# Nanobody design against a Megamonas restriction endonuclease

Target, a restriction endonuclease from Megamonas (possibly a single domain): MKTYIECKYWNSNKTIGREEIQKLAGAAMMDGVKNAIFITTSTYNENAFETARALNKNGFNINLWTTKDLLAFINK

Starting nanobody, numbered sequentially along the chain: QVQLQESGGGLVQAGGSLRLSCAASGSISSNFVLGWYRQAPGKQRELVAVIIGGLILYADSVKGRFTISRDNAKNTVYLQMDSLRPEDTAVYYCNAKILGVPSLDYWGQGTQVTVSS

Computed backbone of the complex, before any changes:
């Protein structure tokens, strides 16, 4: 049985921080899922990575992607 | 299951425009990566454009000339192709992938675009 991954995409010129990752986790939880992918055309600051790691220690599977990660996915 | 059907291909003179459409049957959600690919004779299939949510990426060779868009109400993806060149000649394919599920690919049968000089 496949697990569906809910994702929240942001197209932003700003560095992505803790708040956006917390919003992603909250949205995923409200949809009853723990797997989430955030995709940005910009970058993540250290607080975003720290937040993802903390959530992942608590049963989430938060993936922080840039466009490189997206391109790698679509290229098989 | 999703089925994809392309339309809008044809013969056009260099400098001209075409609009390709890709109608999807079945449910398309925000987790779908939708895109256009092309394959010229004797070449490998290459990415043209992808759209997921509000993110859009283009191949460098088409940037500024092609525009991908999505109409969720019509369950349709478009490729507006302007300033066409002979090197844009190819079969254009619509594709859908589910984000995070790499084994699931849906392809249309393709539509021919031929750009004459």
């Amino acid at each position: 049985m496949k697990t569906y991954i809910e994702c929240k995409y942001w197209n932003s010129n700003k560095t992505i921080g803790r708040e956006e990752i917390q919003k992603l986790a909250g949205a995923a939880m409200m949809d009853g899922v723990k797997n989430a992918i955030f995709i940005t055309t910009s970058t993540y600051n250290e607080n975003a990575f720290e937040t993802a790691r903390a959530l992942n220690k608590n049963g989430f599977n938060i993936n922080l992607w840039t466009t490189k990660d997206l391109l790698a996915f679509i290229n098989k | 299951q999703v089925q994809l059907q392309e339309s809008g291909g044809g013969l056009v003179q260099a400098g001209g425009s075409l609009r390709l459409s890709c109608a999807a049957s079945g449910s398309i959600s925000s987790n779908f990566v939708l895109g256009w690919y092309r394959q010229a004779p004797g070449k490998q299939r290459e990415l043209v454009a992808v759209i997921i949510g509000g993110l859009i990426l283009y191949a460098d060779s088409v940037k500024g000339r092609f525009t991908i868009s999505r109409d969720n109400a019509k369950n349709t993806v478009y490729l507006q192709m302007d300033s066409l060149r002979p090197e844009d000649t190819a079969v254009y394919y619509c594709n859908a992938k589910i984000l995070g599920v790499p084994s699931l690919d849906y392809w249309g049968q393709g539509t021919q675009v031929t750009v004459s000089s």

All structures and binding effects described here are computed predictions, not experimental observations.

## Trial 1

Provided S30N, I52L, L55P and L99F are present, the binder's hold on the target is predicted to loosen relative to the starting design. In CDR2, L55 lies against target Y9, I39 and T41 and makes a backbone hydrogen bond to Y9. P55 trades all of this for target C7 and W10, and the pose shifts. N30 grazes target I5, L52 moves closer to C7 and L70, and F99 adds I5 and I39 to its contacts. These gains may not offset the lost bond. The starting design remains the current lead.

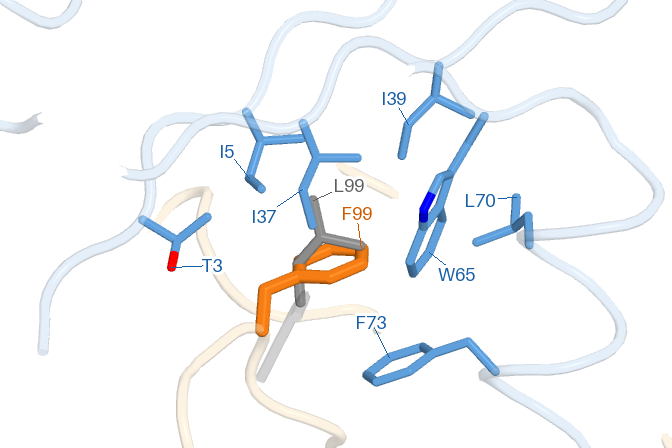
L99F near target I5, I37, I39, W65 and F73, with the old binder laid onto the new pose; old side chains are gray, new ones orange and target residues blue. Dashes in these pictures mark polar contacts in a single prediction; only those that persist from model to model count as bonds in the text.

## Trial 2

Following V33I and G54T, the modelled complex is about equally stable. In CDR1, the larger I33 reaches target F73 as well as I74. T54 replaces a faint contact with target Y9 by a hydrogen bond to the backbone of target C7. The added contacts bring no clear benefit, and neither change is kept.

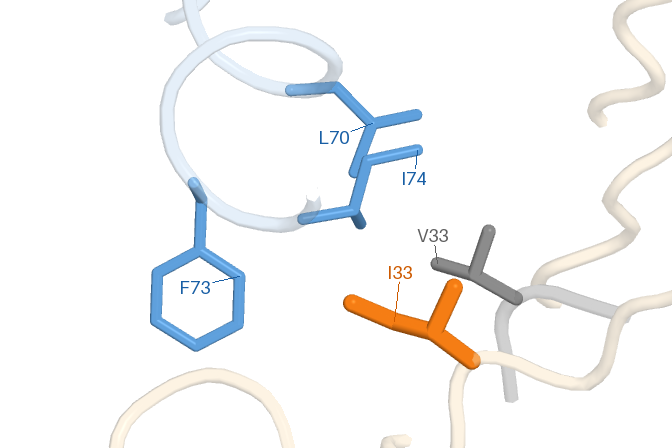
V33I beside target L70, F73 and I74.

## Trial 3

Swapped into the current lead, G53Q and I56M are predicted to boost binding. G53 has no lasting contact, whereas Q53 rests against target C7 and hydrogen-bonds to the backbone of target I5. Glutamine plausibly suits these strand residues because its amide can reach an exposed main-chain group. M56 loses a marginal contact with target Y9, and binder L57 gains target L70. Q53 is the likelier contributor, although it is not tested alone. Both changes carry forward.

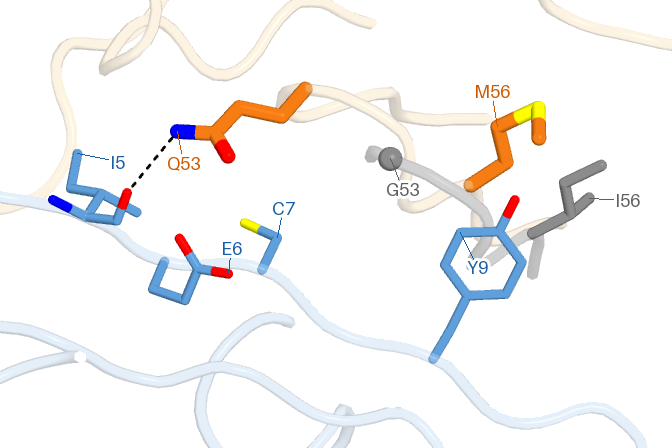
G53Q and I56M with target I5, E6, C7 and Y9.

## Trial 4

With N31L, Q53L, I98F and V101Y, predicted binding gets much worse. L53 touches target I5 and C7 but cannot make glutamine's hydrogen bond. L31 keeps the contact with target I5, while F98 and Y101 only brush the target. Elsewhere, binder L55 gains target W10 but loses T41, binder I52 loses C7, and binder L99 loses I37. Removing the amides may unsettle the loops, and the variant is discarded.

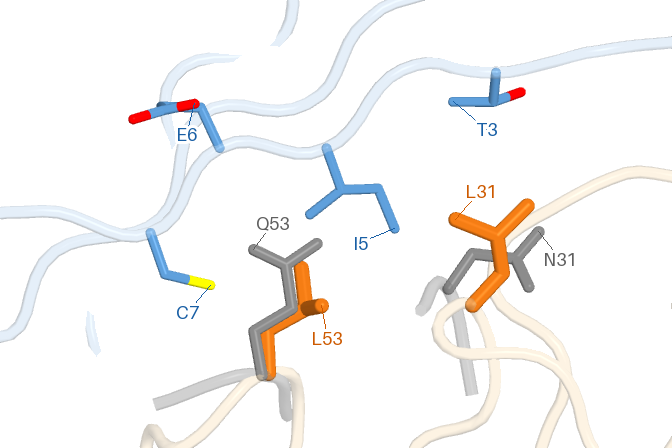
Q53L and N31L with target T3, I5, E6 and C7.

## Trial 5

The I28L, S29D, G54T and I98L changes seem to do little in the prediction. Binder positions 28, 29 and 54 have no lasting target contact in the variant, and L98 skims target F73 just as I98 does. Their peripheral placement probably explains the tolerance. The current lead stands.

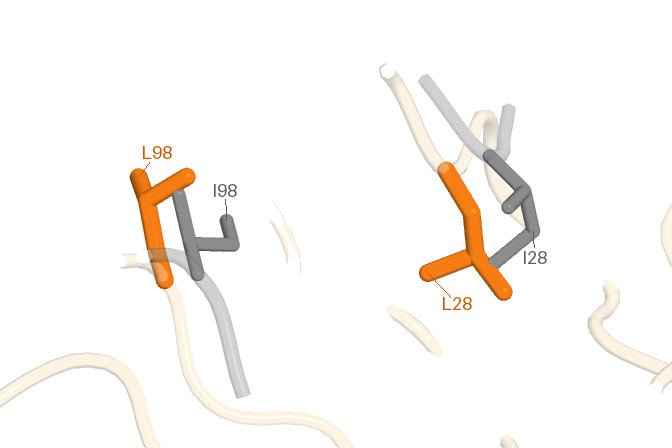
I98L and I28L, with no target residue close enough to be drawn.

## Trial 6

Provided N31H and L55F are present, the binder's hold is expected to loosen. H31 stays against target I5 and adds a hydrogen bond to the target T3 backbone. F55 keeps target C7 but exchanges I39 and T41 for W10, which binder M56 and L57 also engage. Meanwhile, binder L99 loses target I37. The ring may fit leucine's site poorly and displace CDR2. Neither change is kept.

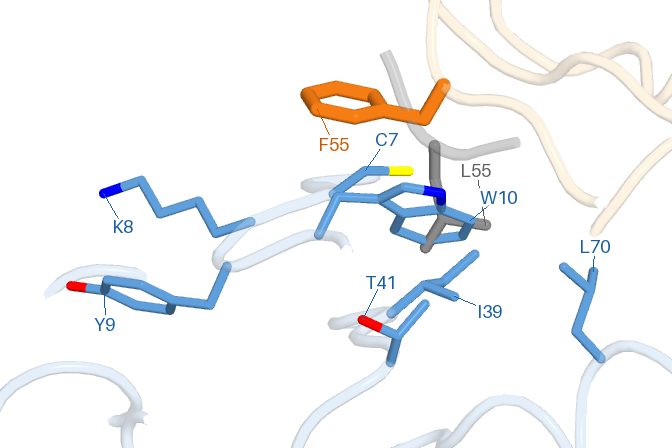
L55F among target C7, W10, I39 and T41.

## Trial 7

Following G54S and I98K, the computed complex is about equally stable. S54 grazes target C7 instead of Y9, and K98 remains at the fringe of target F73. Tolerance of a charge suggests that binder position 98 is not tightly buried. The current lead is unchanged.

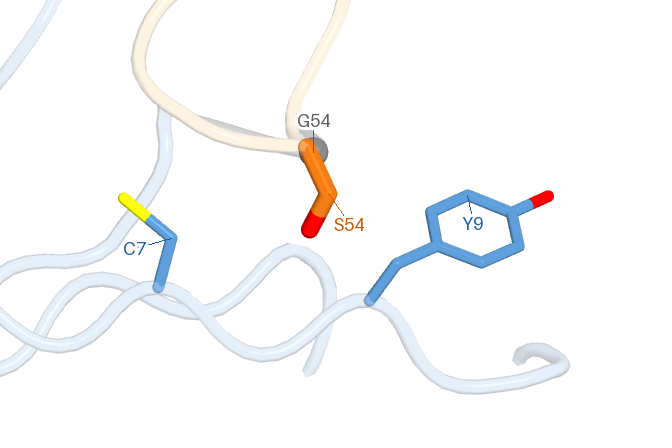
G54S near target C7 and Y9.

## Trial 8

Swapped into the current lead, G54P and L99F are predicted to impair binding severely. F99, in CDR3, meets the same target residues as leucine: I5, I37, W65 and F73. P54 settles against target C7, but binder Q53 loses both that contact and its hydrogen bond to target I5, and binder L55 loses target I39. Despite some new contacts, including with target I74, a rigid proline may distort CDR2, or phenylalanine may crowd its site. Both changes are dropped.

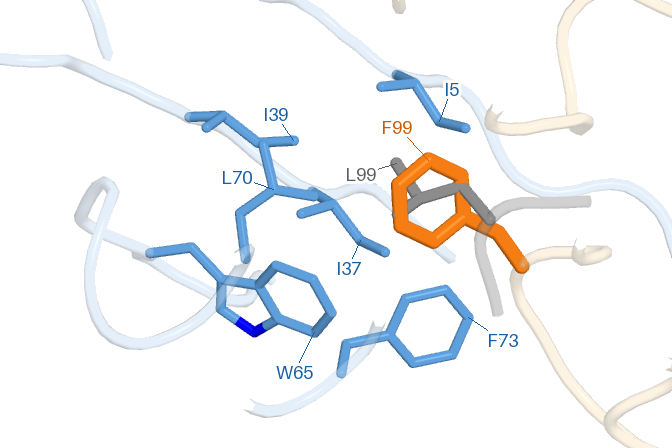
L99F among target I5, I37, W65 and F73.

## Trial 9

When it comes to V33I and I98F, predicted binding gets better. V33 only brushes target L70, F73 and I74, whereas I33 sits firmly against these nonpolar helix residues. F98 stays marginal to target F73, and binder L55 gains target T40. Better filling at position 33 is a reasonable explanation, but V33I brings no gain alongside G54T in trial 2, so context or F98 may matter. This variant becomes the current lead.

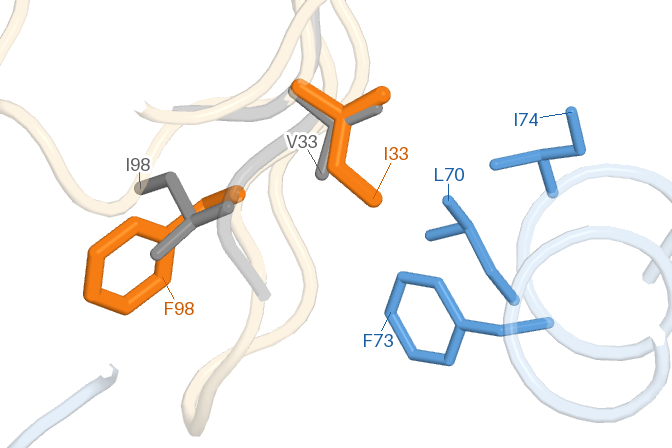
V33I and I98F with target L70, F73 and I74.

## Trial 10

The I52L, L55N, M56T and V101G changes seem to help predicted binding. The pose shifts, and CDR2 gathers around target W10. L52 adds it to an existing contact with target C7, N55 leaves target C7, I39, T40 and T41 to rest on it, and T56 lightly touches it and target N11. G101 gives up valine's backbone hydrogen bond with target M1, while binder G100 gains one to target T3. Binder I33 and L57 lose target L70. The benefit may lie in the rearrangement as a whole, and all four changes carry forward.

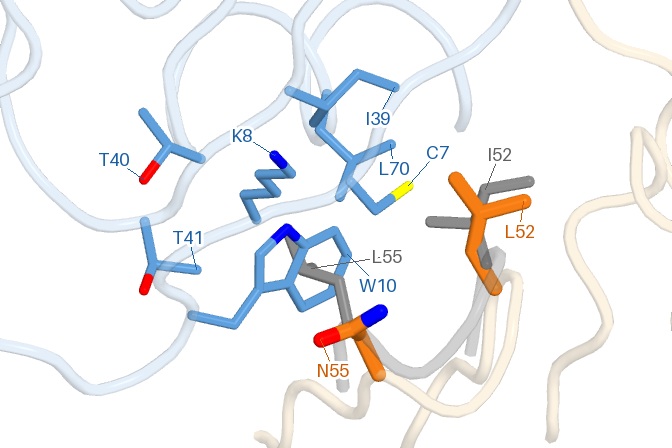
L55N and I52L with target C7, W10, I39 and T41.

## Trial 11

Provided I33F, L52W, Q53W and L57T are present, the binder's hold is predicted to loosen greatly. The variant cannot be placed reliably, so its contacts are unknown. In the current lead, these positions cover target I5, C7, W10, T67, L71, F73 and I74. The aromatic side chains may overfill their sites, while threonine may fall short of leucine's reach. The variant is set aside.

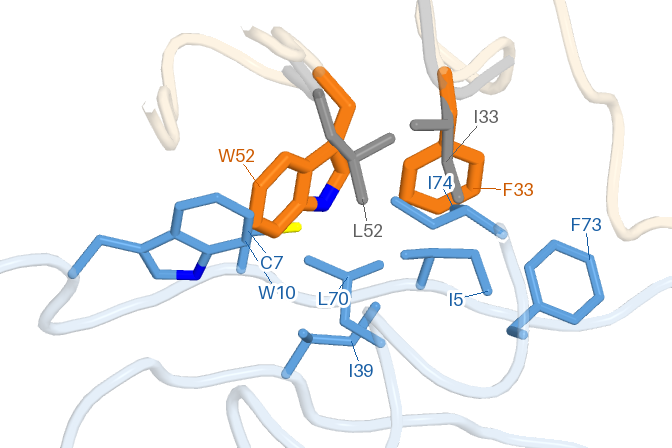
L52W and I33F laid onto the earlier design's pose, near target C7, W10, F73 and I74.

## Trial 12

Following F98L and G100N, the modelled complex is less stable. L98 remains peripheral, and N100 touches target T3 without glycine's backbone hydrogen bond. Binder L99 exchanges target I37 for I39, and binder T56 gains a hydrogen bond to target N11. Glycine may allow a CDR3 conformation that asparagine disfavors. Neither change is kept.

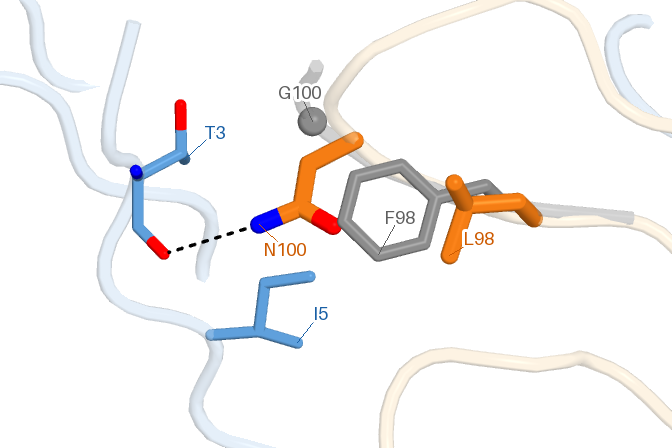
G100N and F98L with target T3 and I5.

## Trial 13

Swapped into the current lead, N31S, L57Y, F98V and L99F are expected to impair binding severely. N31 hydrogen-bonds to the target T3 backbone and lies against target I5, but the shorter S31 retains only a faint contact with I5. Y57 adds target W10, F99 adds target I39, and V98 stays marginal. The lost bond or crowding by the rings could outweigh these additions. The current lead stands.

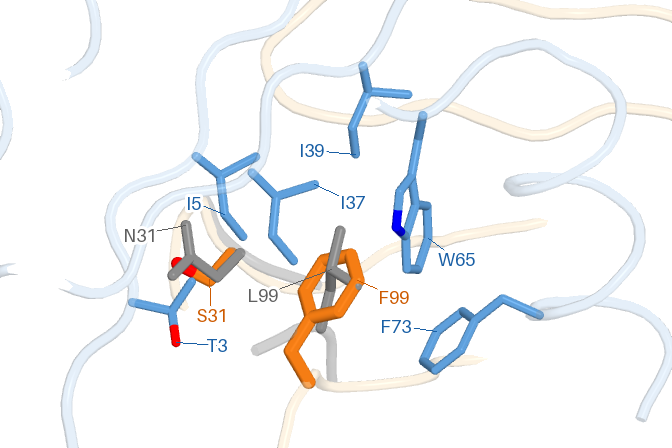
L99F and N31S with target T3, I5, I37, I39, W65 and F73.

## Trial 14

With I33L and F98L, predicted binding stays about where it was. L33 keeps target F73 and I74 and adds L70, while L98 still skims F73. Binder T56 gains a hydrogen bond to target N11, but binder L57 loses target L71 and binder L99 loses I37. Leucine appears to be a fair substitute at position 33, though the variant is not adopted. The tolerance of L98 also points to G100N as the likelier liability in trial 12.

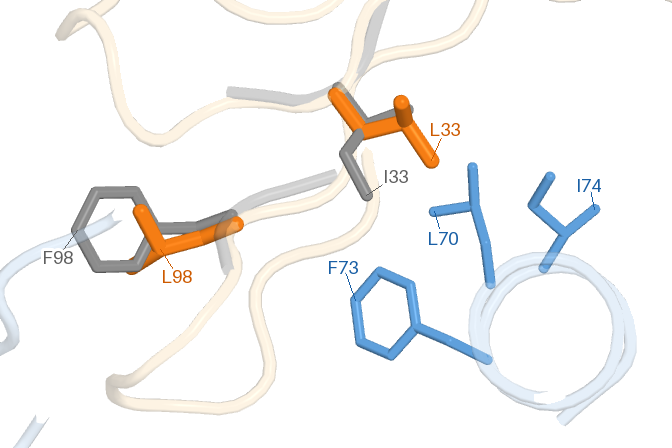
I33L and F98L with target L70, F73 and I74.

## Trial 15

The L52R, Q53W, T56I and G101M changes seem to hurt predicted binding badly. R52 trades contact with target C7 and W10 for a hydrogen bond to the target I5 backbone, and I56 makes a backbone hydrogen bond to target Y9. Neither W53 nor M101 holds a target contact. Binder G100 loses its bond to target T3, and binder L99 loses target I37. The new bonds probably cannot replace the lost close fit, and the variant is discarded.

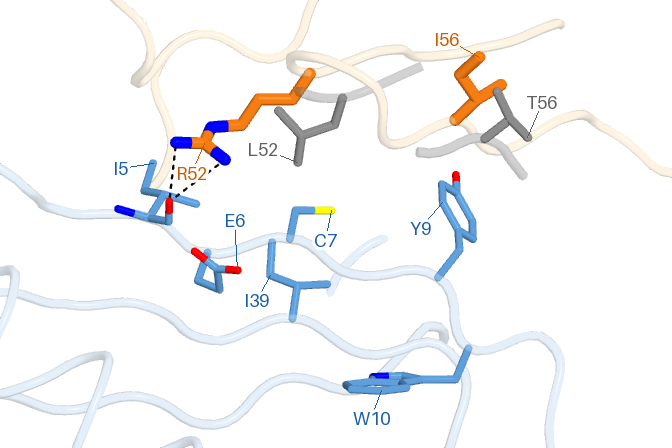
L52R and T56I with target I5, C7, Y9 and W10.

## Trial 16

Provided I33V and N55T are present, the binder's hold is predicted to loosen. V33 still meets target F73 and I74, and T55 adds target C7 to W10. Binder T56 gains a backbone hydrogen bond to target W10, but binder L52 loses W10 and binder Q53 loses C7. A disturbed CDR2 or poorer filling by valine could be responsible. Neither change is kept.

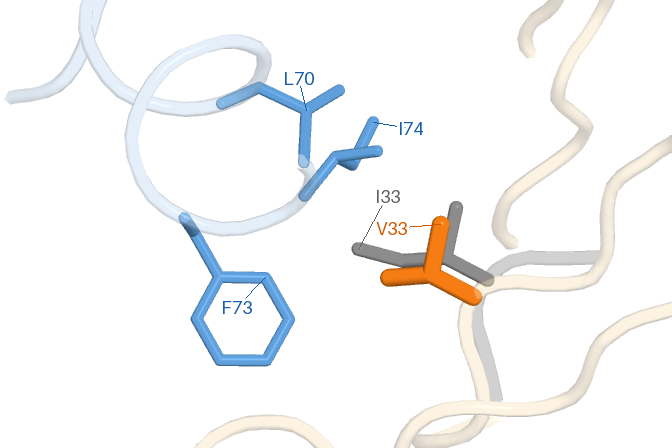
I33V beside target L70, F73 and I74.

## Trial 17

Following V50E and K97I, the computed complex is far less stable. The binder adopts a different pose, in which E50 touches target M29 and forms a salt bridge with target K34, while I97 meets target N58. In the current lead, V50 grazes target I74 and K97 lies against F73 and I74. A carboxylate beside this nonpolar patch, or the loss of lysine's long chain, may disfavor the original site. Both changes are dropped.

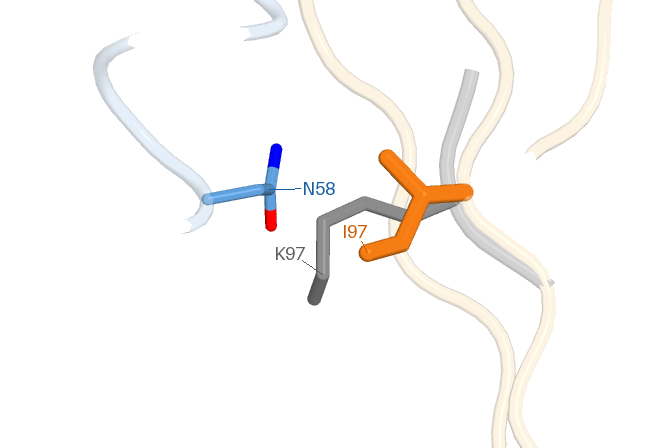
K97I near target N58, with the old binder laid onto the new pose.

## Final design

The best design comes from trial 10. It differs from the start by V33I, I52L, G53Q, L55N, I56T, I98F and V101G, and is predicted to bind far better, with a confidently modelled interface.

Final sequence: QVQLQESGGGLVQAGGSLRLSCAASGSISSNFILGWYRQAPGKQRELVAVILQGNTLYADSVKGRFTISRDNAKNTVYLQMDSLRPEDTAVYYCNAKFLGGPSLDYWGQGTQVTVSS

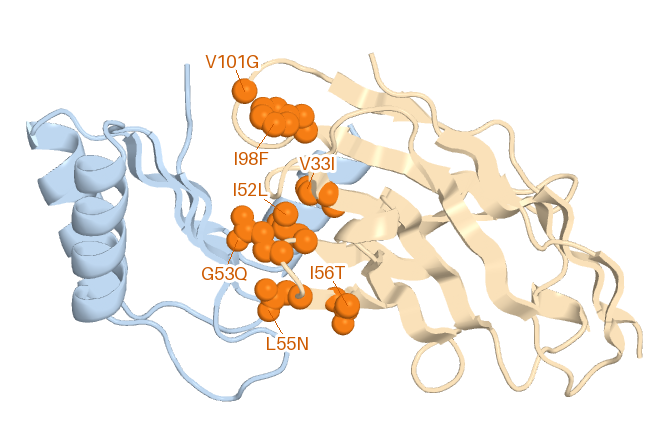
The final complex, with the target pale blue, the binder pale orange and side chains that differ from the start shown as orange spheres.

## What the target wants from a binder

The predictions favor medium-sized aliphatic side chains over the target's nonpolar helix and strand residues. Binder I33, framework L47 and the long chain of K97 cover the patch formed by target F73 and I74, with leucine also acceptable at position 33. Binder L57 covers target T67 and L71, and binder L99 fits among target I5, I37, W65 and F73.

Near the target's N-terminus, the predictions favor amides and a flexible backbone. Binder N31 and G100 hydrogen-bond to target T3, binder Q53 lies along target I5 and C7, and binder L52 and N55 meet target W10. Binder positions 28, 29 and 98 appear permissive, and position 54 accepts small polar residues.

The predictions disfavor variants with phenylalanine at binder position 99, tryptophan at 53, proline or added aromatic bulk in CDR2, or charged replacements at 50 and 52. Each of these appears only alongside other changes, so individual blame is uncertain. Extra contacts often fail to improve predicted binding, and preserving the fit of neighboring residues seems to matter more.